Q: The target is a carboxypeptidase regulatory-like domain-containing protein from Natrialbaceae: MRVERPLVLELSRHEVPVGRPIAVRVRDSGNRPIEGAVIEAGSKRERTDARGRCEITFHSPGFWKLVARKSSTERVSYEPAVSLVRAMPRSSTGRRPRRSGPPRL

The starting design is a 94-residue minibinder: SKKEKKEKRLKRRLRKILEKYLKKYEKKLKKKPTSDIKIEIQVIKWMLEFIPNLSPEDLYEMLSGGEEGFSKEEKKFLKEMKKLVKDFLKEMSQ

This is the structural model for those sequences.
């Protein structure tokens, strides 16, 4: 019988422009960092380092679900943690590519 | 204005979709608490926070991205929302 421990998933921000990274931190309820946790966001997978941290960058706009998981040991089973990020489109930040067509005003 | 009223109505309908699924999953959680149900509930709560601050164009783009990472259950309400926003944008472009 394993002891269940929740993961705590923390993000530096929940809204980020496409192409800008976010910092991710995974810890336990005692505020200790969790090394080797896997953060899944669609097809992206990142692993936390010895400080319980990693970075994730999204390259297309959208709502992105992040799930943090850690492999169970014989003594501990980790409950996954979830968060959501809004990756904002670059066009909404005022940058518009110039085109070779006639101008429209 | 007429455009403002239609956007307000769109967001009200999107909220109704999310609240329908939230109520369903909160009821399921009381009967059988599982991590998957907790995840679904949290995703819905985040969506409810994001919607008021997004234009319909941004909503359509946001609902079109990241789909591969969502569960089958989450995709149900996301698809309903995306359809509603798509129909709204089509109506406004005529």

How does it sit?

A: Its second and third helices lie against the target's strands. Binder Trp46, Met47, Phe50, Met62, Leu63 and Phe70 cover a hydrophobic patch around target Phe63 and Leu84, and binder Glu74 forms a salt bridge with target Lys65. All structures and binding effects here are computed, not measured.

Q: What happens with Lys38Ala and Asp58Ser?

A: Binder Lys38, in helix 2, only grazes target Glu79, as Asp58, in helix 3, does target Pro89. Predicted binding is about the same, so the starting design stays. Ala38 has no lasting contact and Ser58 just reaches target Arg86, suggesting that both positions are peripheral.

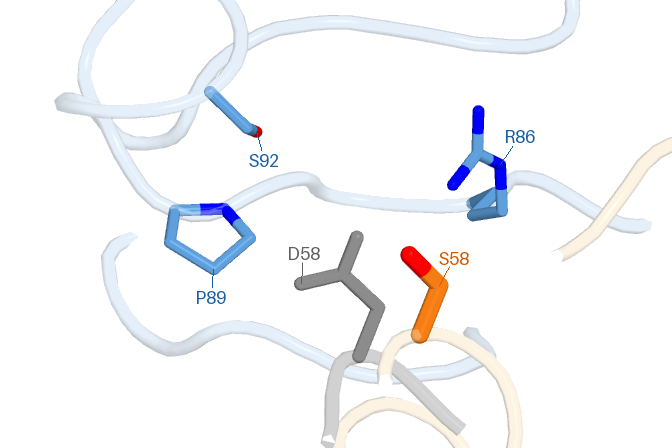
Asp58Ser near target Arg86, Pro89 and Ser92, with the old side chain gray, the new one orange and target residues blue. Here and below, any dashes link polar atoms that lie close in one sampled model; some don't hold up in repeat predictions, and the text doesn't count them.

Q: And Leu54Arg with Phe70Leu?

A: Both are in loops, Leu54 against target Arg86 and Phe70 against target Phe63, Lys65 and Leu84. This candidate is predicted to bind more weakly and is dropped. Arg54 forms a salt bridge with target Glu15, but Leu70 only brushes the target. The new charge pair may not repay the lost packing.

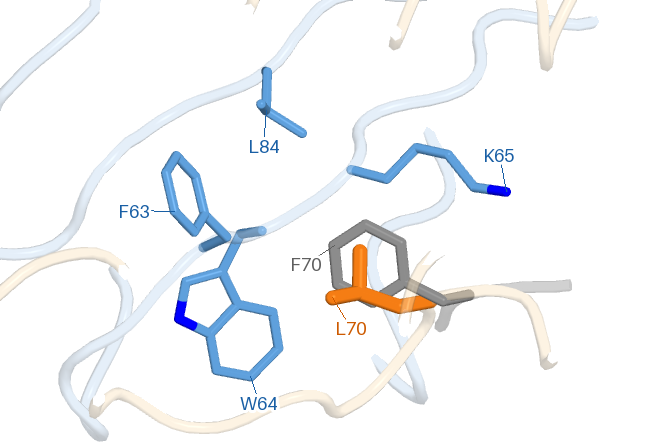
Phe70Leu beside target Phe63, Trp64, Lys65 and Leu84.

Q: What about Gln42Met with Phe70Gln?

A: Gln42, in helix 2, rests on target Val82, and Phe70 on the hydrophobic patch. The pair is predicted to bind more weakly and is set aside. Met42 still meets Val82, while Gln70 loses steady contact, probably because a polar amide covers that patch poorly.

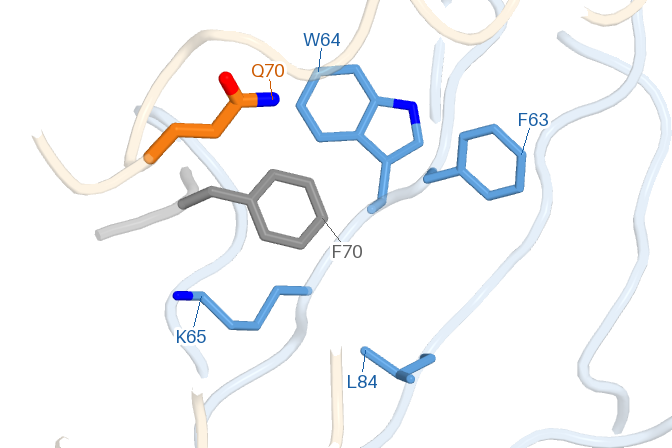
Phe70Gln with target Phe63, Trp64, Lys65 and Leu84.

Q: And Phe70Gln with Ser35Asp?

A: Ser35, in helix 2, skims target Glu79 and Pro80, away from Phe70's patch. Again the candidate is predicted to bind more weakly and is dropped. Asp35 settles against Pro80, but Gln70 is disengaged, making the shared change the likelier cause of both setbacks.

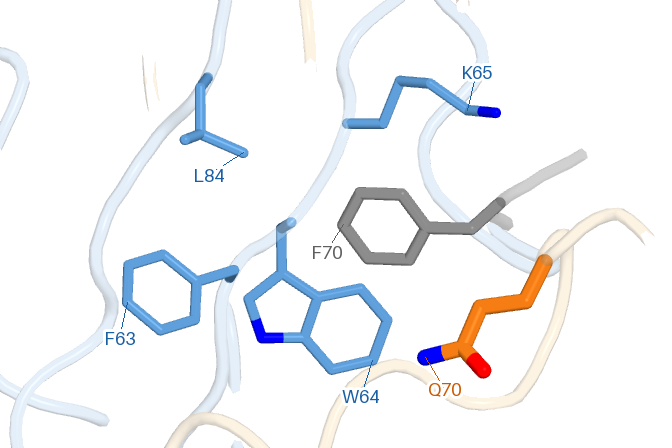
Phe70Gln in this candidate, near target Phe63, Lys65 and Leu84.

Q: What does Asn53Asp do?

A: Asn53, in the loop after helix 2, has no stable target contact. With aspartate, the binder is predicted to bind more tightly and becomes the best design so far. Asp53 forms salt bridges with target Arg86 and Arg98, and binder Phe50 gains a backbone hydrogen bond to Arg86. The side chain hardly changes size, so its negative charge is the likely benefit.

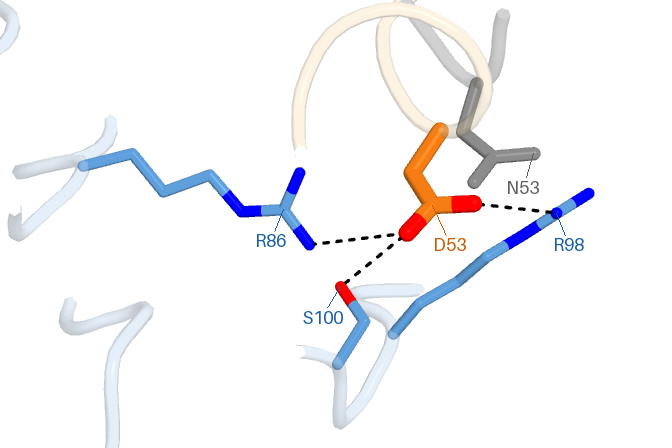
Asn53Asp with target Arg86, Arg98 and Ser100.

Q: From there, what about Asp53Asn with Ser55Pro?

A: Asp53 pairs with those arginines, while its loop neighbour Ser55 has no steady partner. This version is predicted to bind more weakly, so Asp53 stays. Asn53 merely grazes target Arg86 and Pro55 makes no lasting contact, which points to the missing salt bridges.

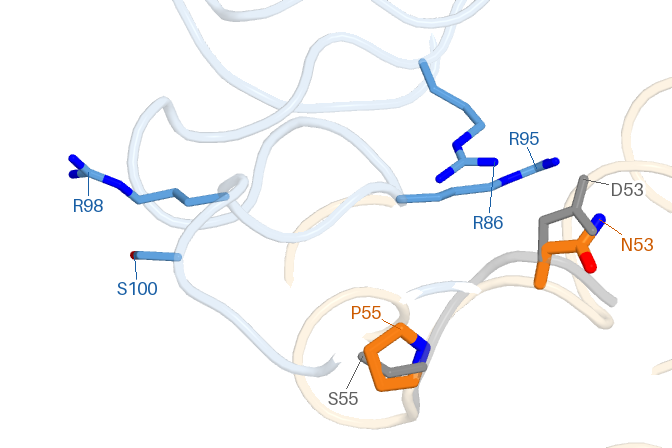
Asp53Asn and Ser55Pro near target Arg86, Arg95 and Arg98.

Q: And Ser55Pro with Phe70Met?

A: Ser55 is unengaged, and Phe70 started out on target Phe63, Lys65 and Leu84. The candidate is predicted to bind more tightly, and both changes carry forward. Met70 holds Phe63 and Lys65, Pro55 brushes target Arg95, and binder Asp58 gains a salt bridge to that arginine. Flexible methionine may fit where leucine and glutamine do not, and proline may stiffen its loop, but their contributions cannot be separated.

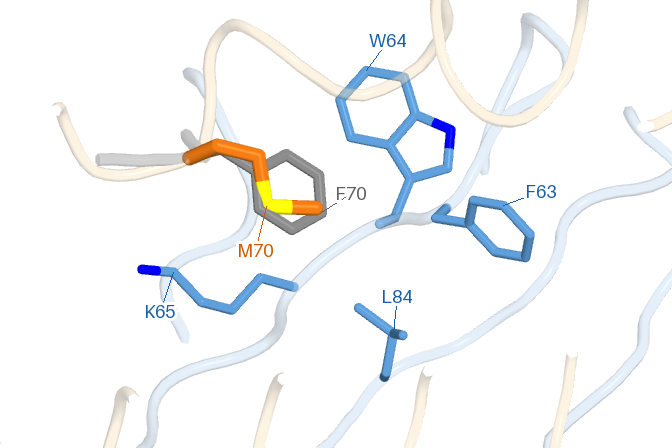
Phe70Met beside target Phe63, Trp64, Lys65 and Leu84.

Q: How do Val43Asp and Asp53Leu fare?

A: Val43, in helix 2, lies against target Lys65, and Asp53 pairs with target Arg86. The result is predicted to bind far more weakly and is discarded. No reliable pose emerges, so contacts cannot explain it. Removing a salt bridge while putting charge into a packed site is plausibly costly.

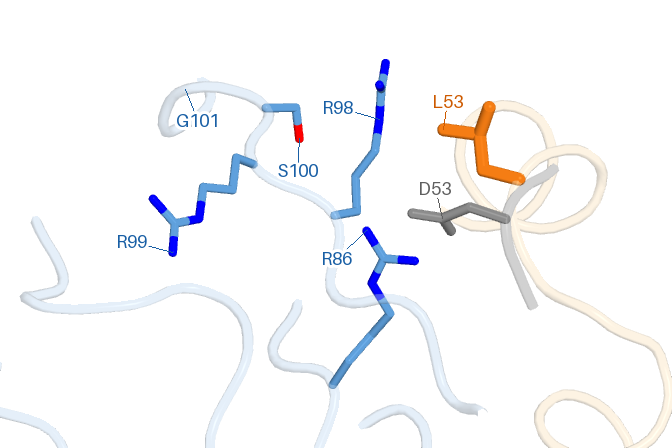
Asp53Leu with target Arg86, Arg98 and Arg99.

Q: What about Asp53Ser with Gly65Trp?

A: Asp53 holds target Arg86, and binder Gly65, in a loop, shares a backbone hydrogen bond with target Phe63. This candidate too is predicted to bind far more weakly and is dropped. Ser53 loses contact, Trp65 only skims Phe63, and the backbone bonds to it from binder positions 62 and 65 disappear. Besides the lost charge, a bulky ring may keep the backbones apart.

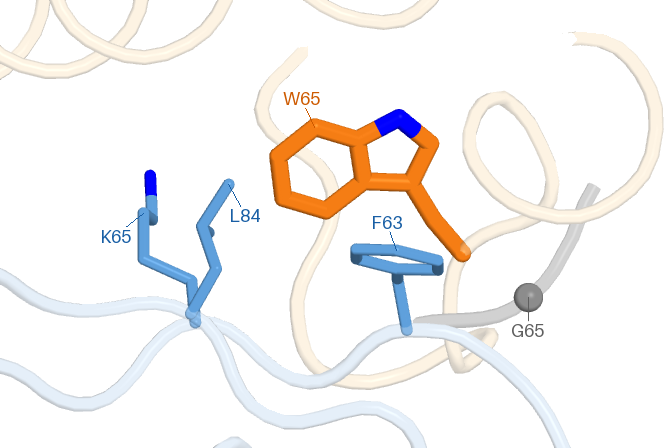
Gly65Trp near target Phe63, Lys65 and Leu84, with the old binder laid onto the new pose.

Q: And Trp46Glu with Leu54Thr?

A: Trp46, in helix 2, covers target His14, Ser83 and Leu84; Leu54 now meets target Phe63, Arg86 and Met88. Predicted to bind more tightly, this becomes the best design so far. Glu46 stays against Ser83 and Leu84 and hydrogen-bonds to Leu84's backbone, while Thr54 hydrogen-bonds to Arg86. Polar partners may suit the patch's rim better than bulk does, though neither change is seen alone.

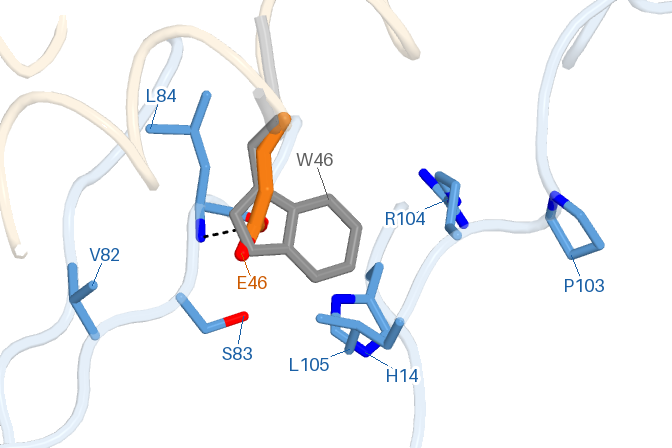
Trp46Glu among target His14, Val82, Ser83 and Leu84.

Q: What does Phe50Asp do to that design?

A: Phe50, in helix 2, spans target His14, Phe63, Leu84, Val85 and Arg86. Predicted binding hardly moves, and Phe50 stays. Asp50 keeps the backbone hydrogen bond to Arg86, and binder Ile51 now meets Phe63. That contact and an acid near arginine may offset the missing ring.

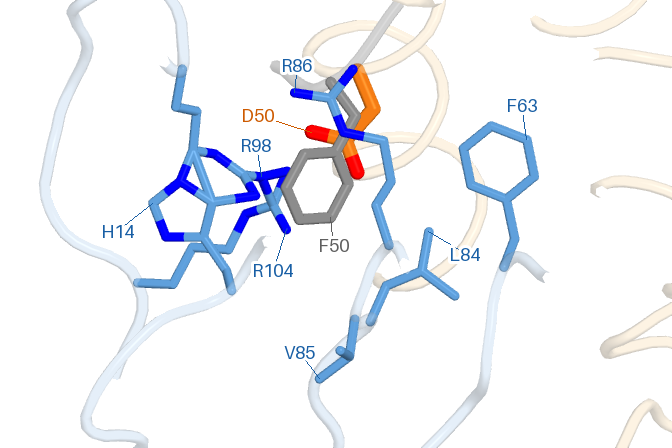
Phe50Asp with target His14, Phe63, Leu84, Val85 and Arg86.

Q: And Glu68Asn?

A: Loop residue Glu68 rests on target Gly42 and hydrogen-bonds to target Ser43. The candidate is predicted to bind about as tightly and is not adopted. Asn68 makes only glancing contacts there, so those hydrogen bonds probably add little.

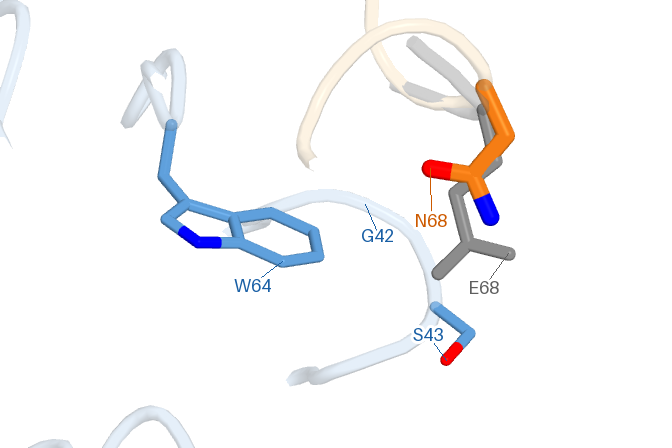
Glu68Asn beside target Gly42, Ser43 and Trp64.

Q: What about Asp58Leu with Leu63Ile?

A: In helix 3, Asp58 now lies against target Pro89, and Leu63 against target Phe63. The prediction is essentially unchanged, so neither change is kept. Both new side chains retain those partners, suggesting some latitude in shape.

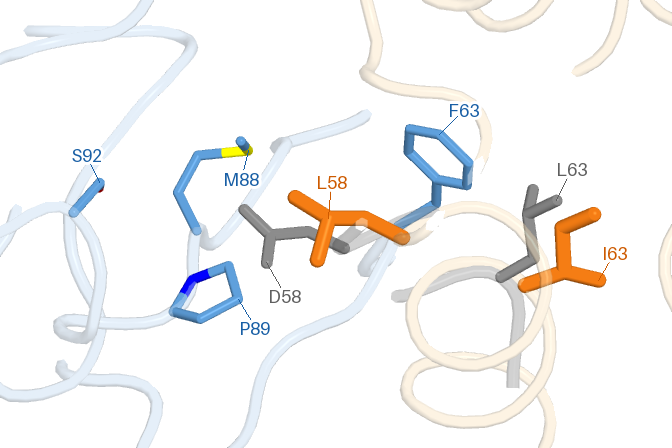
Asp58Leu and Leu63Ile near target Phe63, Met88 and Pro89.

Q: How does Glu61Lys fare?

A: Glu61, in helix 3, leans on target Pro61. Predicted binding stays level, and Glu61 remains. Lysine makes the same contact, so charge seems unimportant here.

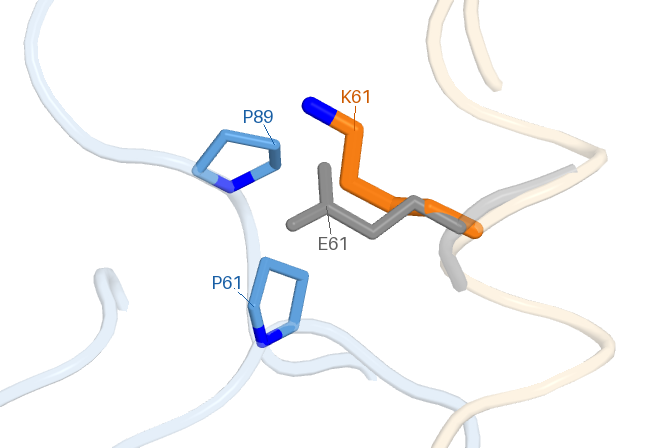
Glu61Lys with target Pro61 and Pro89.

Q: And Met62Glu with Met70Val?

A: Met62, in helix 3, touches target Gly62, Phe63, Arg86 and Met88; Met70 now rests on target Lys65. The pair is predicted to bind more weakly, so both methionines stay. Glu62 gains a salt bridge with Arg86, but binder Phe50, Asp53 and Thr54 lose their polar bonds to it, and Val70 scarcely reaches Lys65. The new acid may compete with existing partners, and valine may be too short.

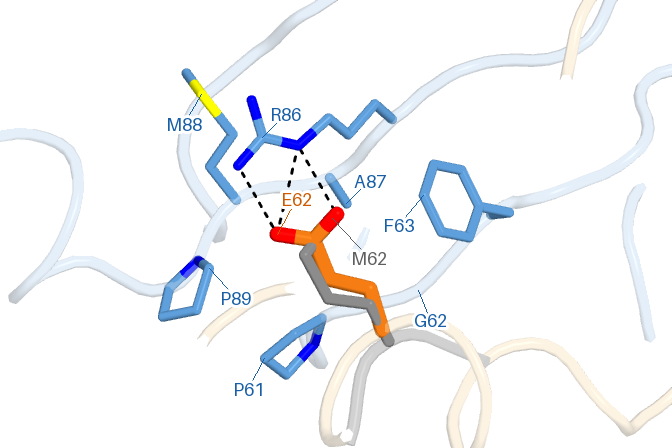
Met62Glu among target Gly62, Phe63, Arg86, Met88 and Pro89.

Q: What happens with Glu46Val and Glu74Tyr?

A: Glu46 bonds to the backbone of target Leu84, and Glu74, in helix 4, pairs with target Lys65. This candidate is predicted to bind far more weakly and is discarded. Both new residues only graze the target around Phe63, and helix 2 loses contacts with target Glu79, Pro80 and Val82. Removing both polar links probably lets the binder shift.

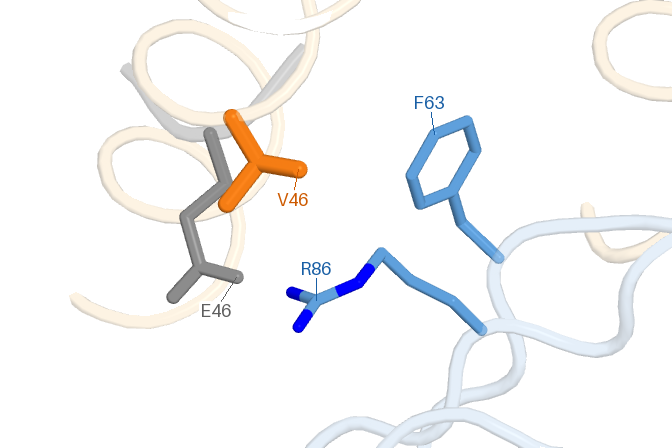
Glu46Val near target Phe63 and Arg86, with the old binder laid onto the new pose.

Q: Which design is best overall?

A: The one carrying Trp46Glu, Asn53Asp, Leu54Thr, Ser55Pro and Phe70Met. It has a confidently modelled interface and is predicted to bind far more tightly than the start: SKKEKKEKRLKRRLRKILEKYLKKYEKKLKKKPTSDIKIEIQVIKEMLEFIPDTPPEDLYEMLSGGEEGMSKEEKKFLKEMKKLVKDFLKEMSQ

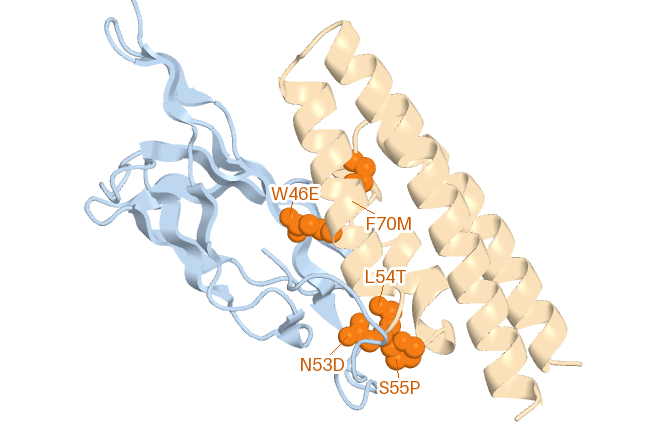
The final complex, target pale blue and binder pale orange, with side chains that differ from the start as orange spheres.

Q: So what does this target want from a binder?

A: The predictions favor hydrophobic cover for target Phe63 and Leu84, here including binder Met47, Met62 and Leu63, surrounded by well-placed polar partners. The clearest is binder Asp53, facing target Arg86. Paired changes also support Glu46 and Thr54 for hydrogen bonds, Pro55 in the loop, Gly65 for close backbone contact, and Glu74 and a long hydrophobic residue at binder position 70 against target Lys65.

Binder positions 38, 50, 58, 61, 63 and 68 tolerate the replacements tried. The predictions disfavor losing Asp53 and, with less certainty because the changes come in pairs, an acid at binder position 43 or 62, bulk at 65, leucine, valine or glutamine at 70, and giving up Glu46 and Glu74 together.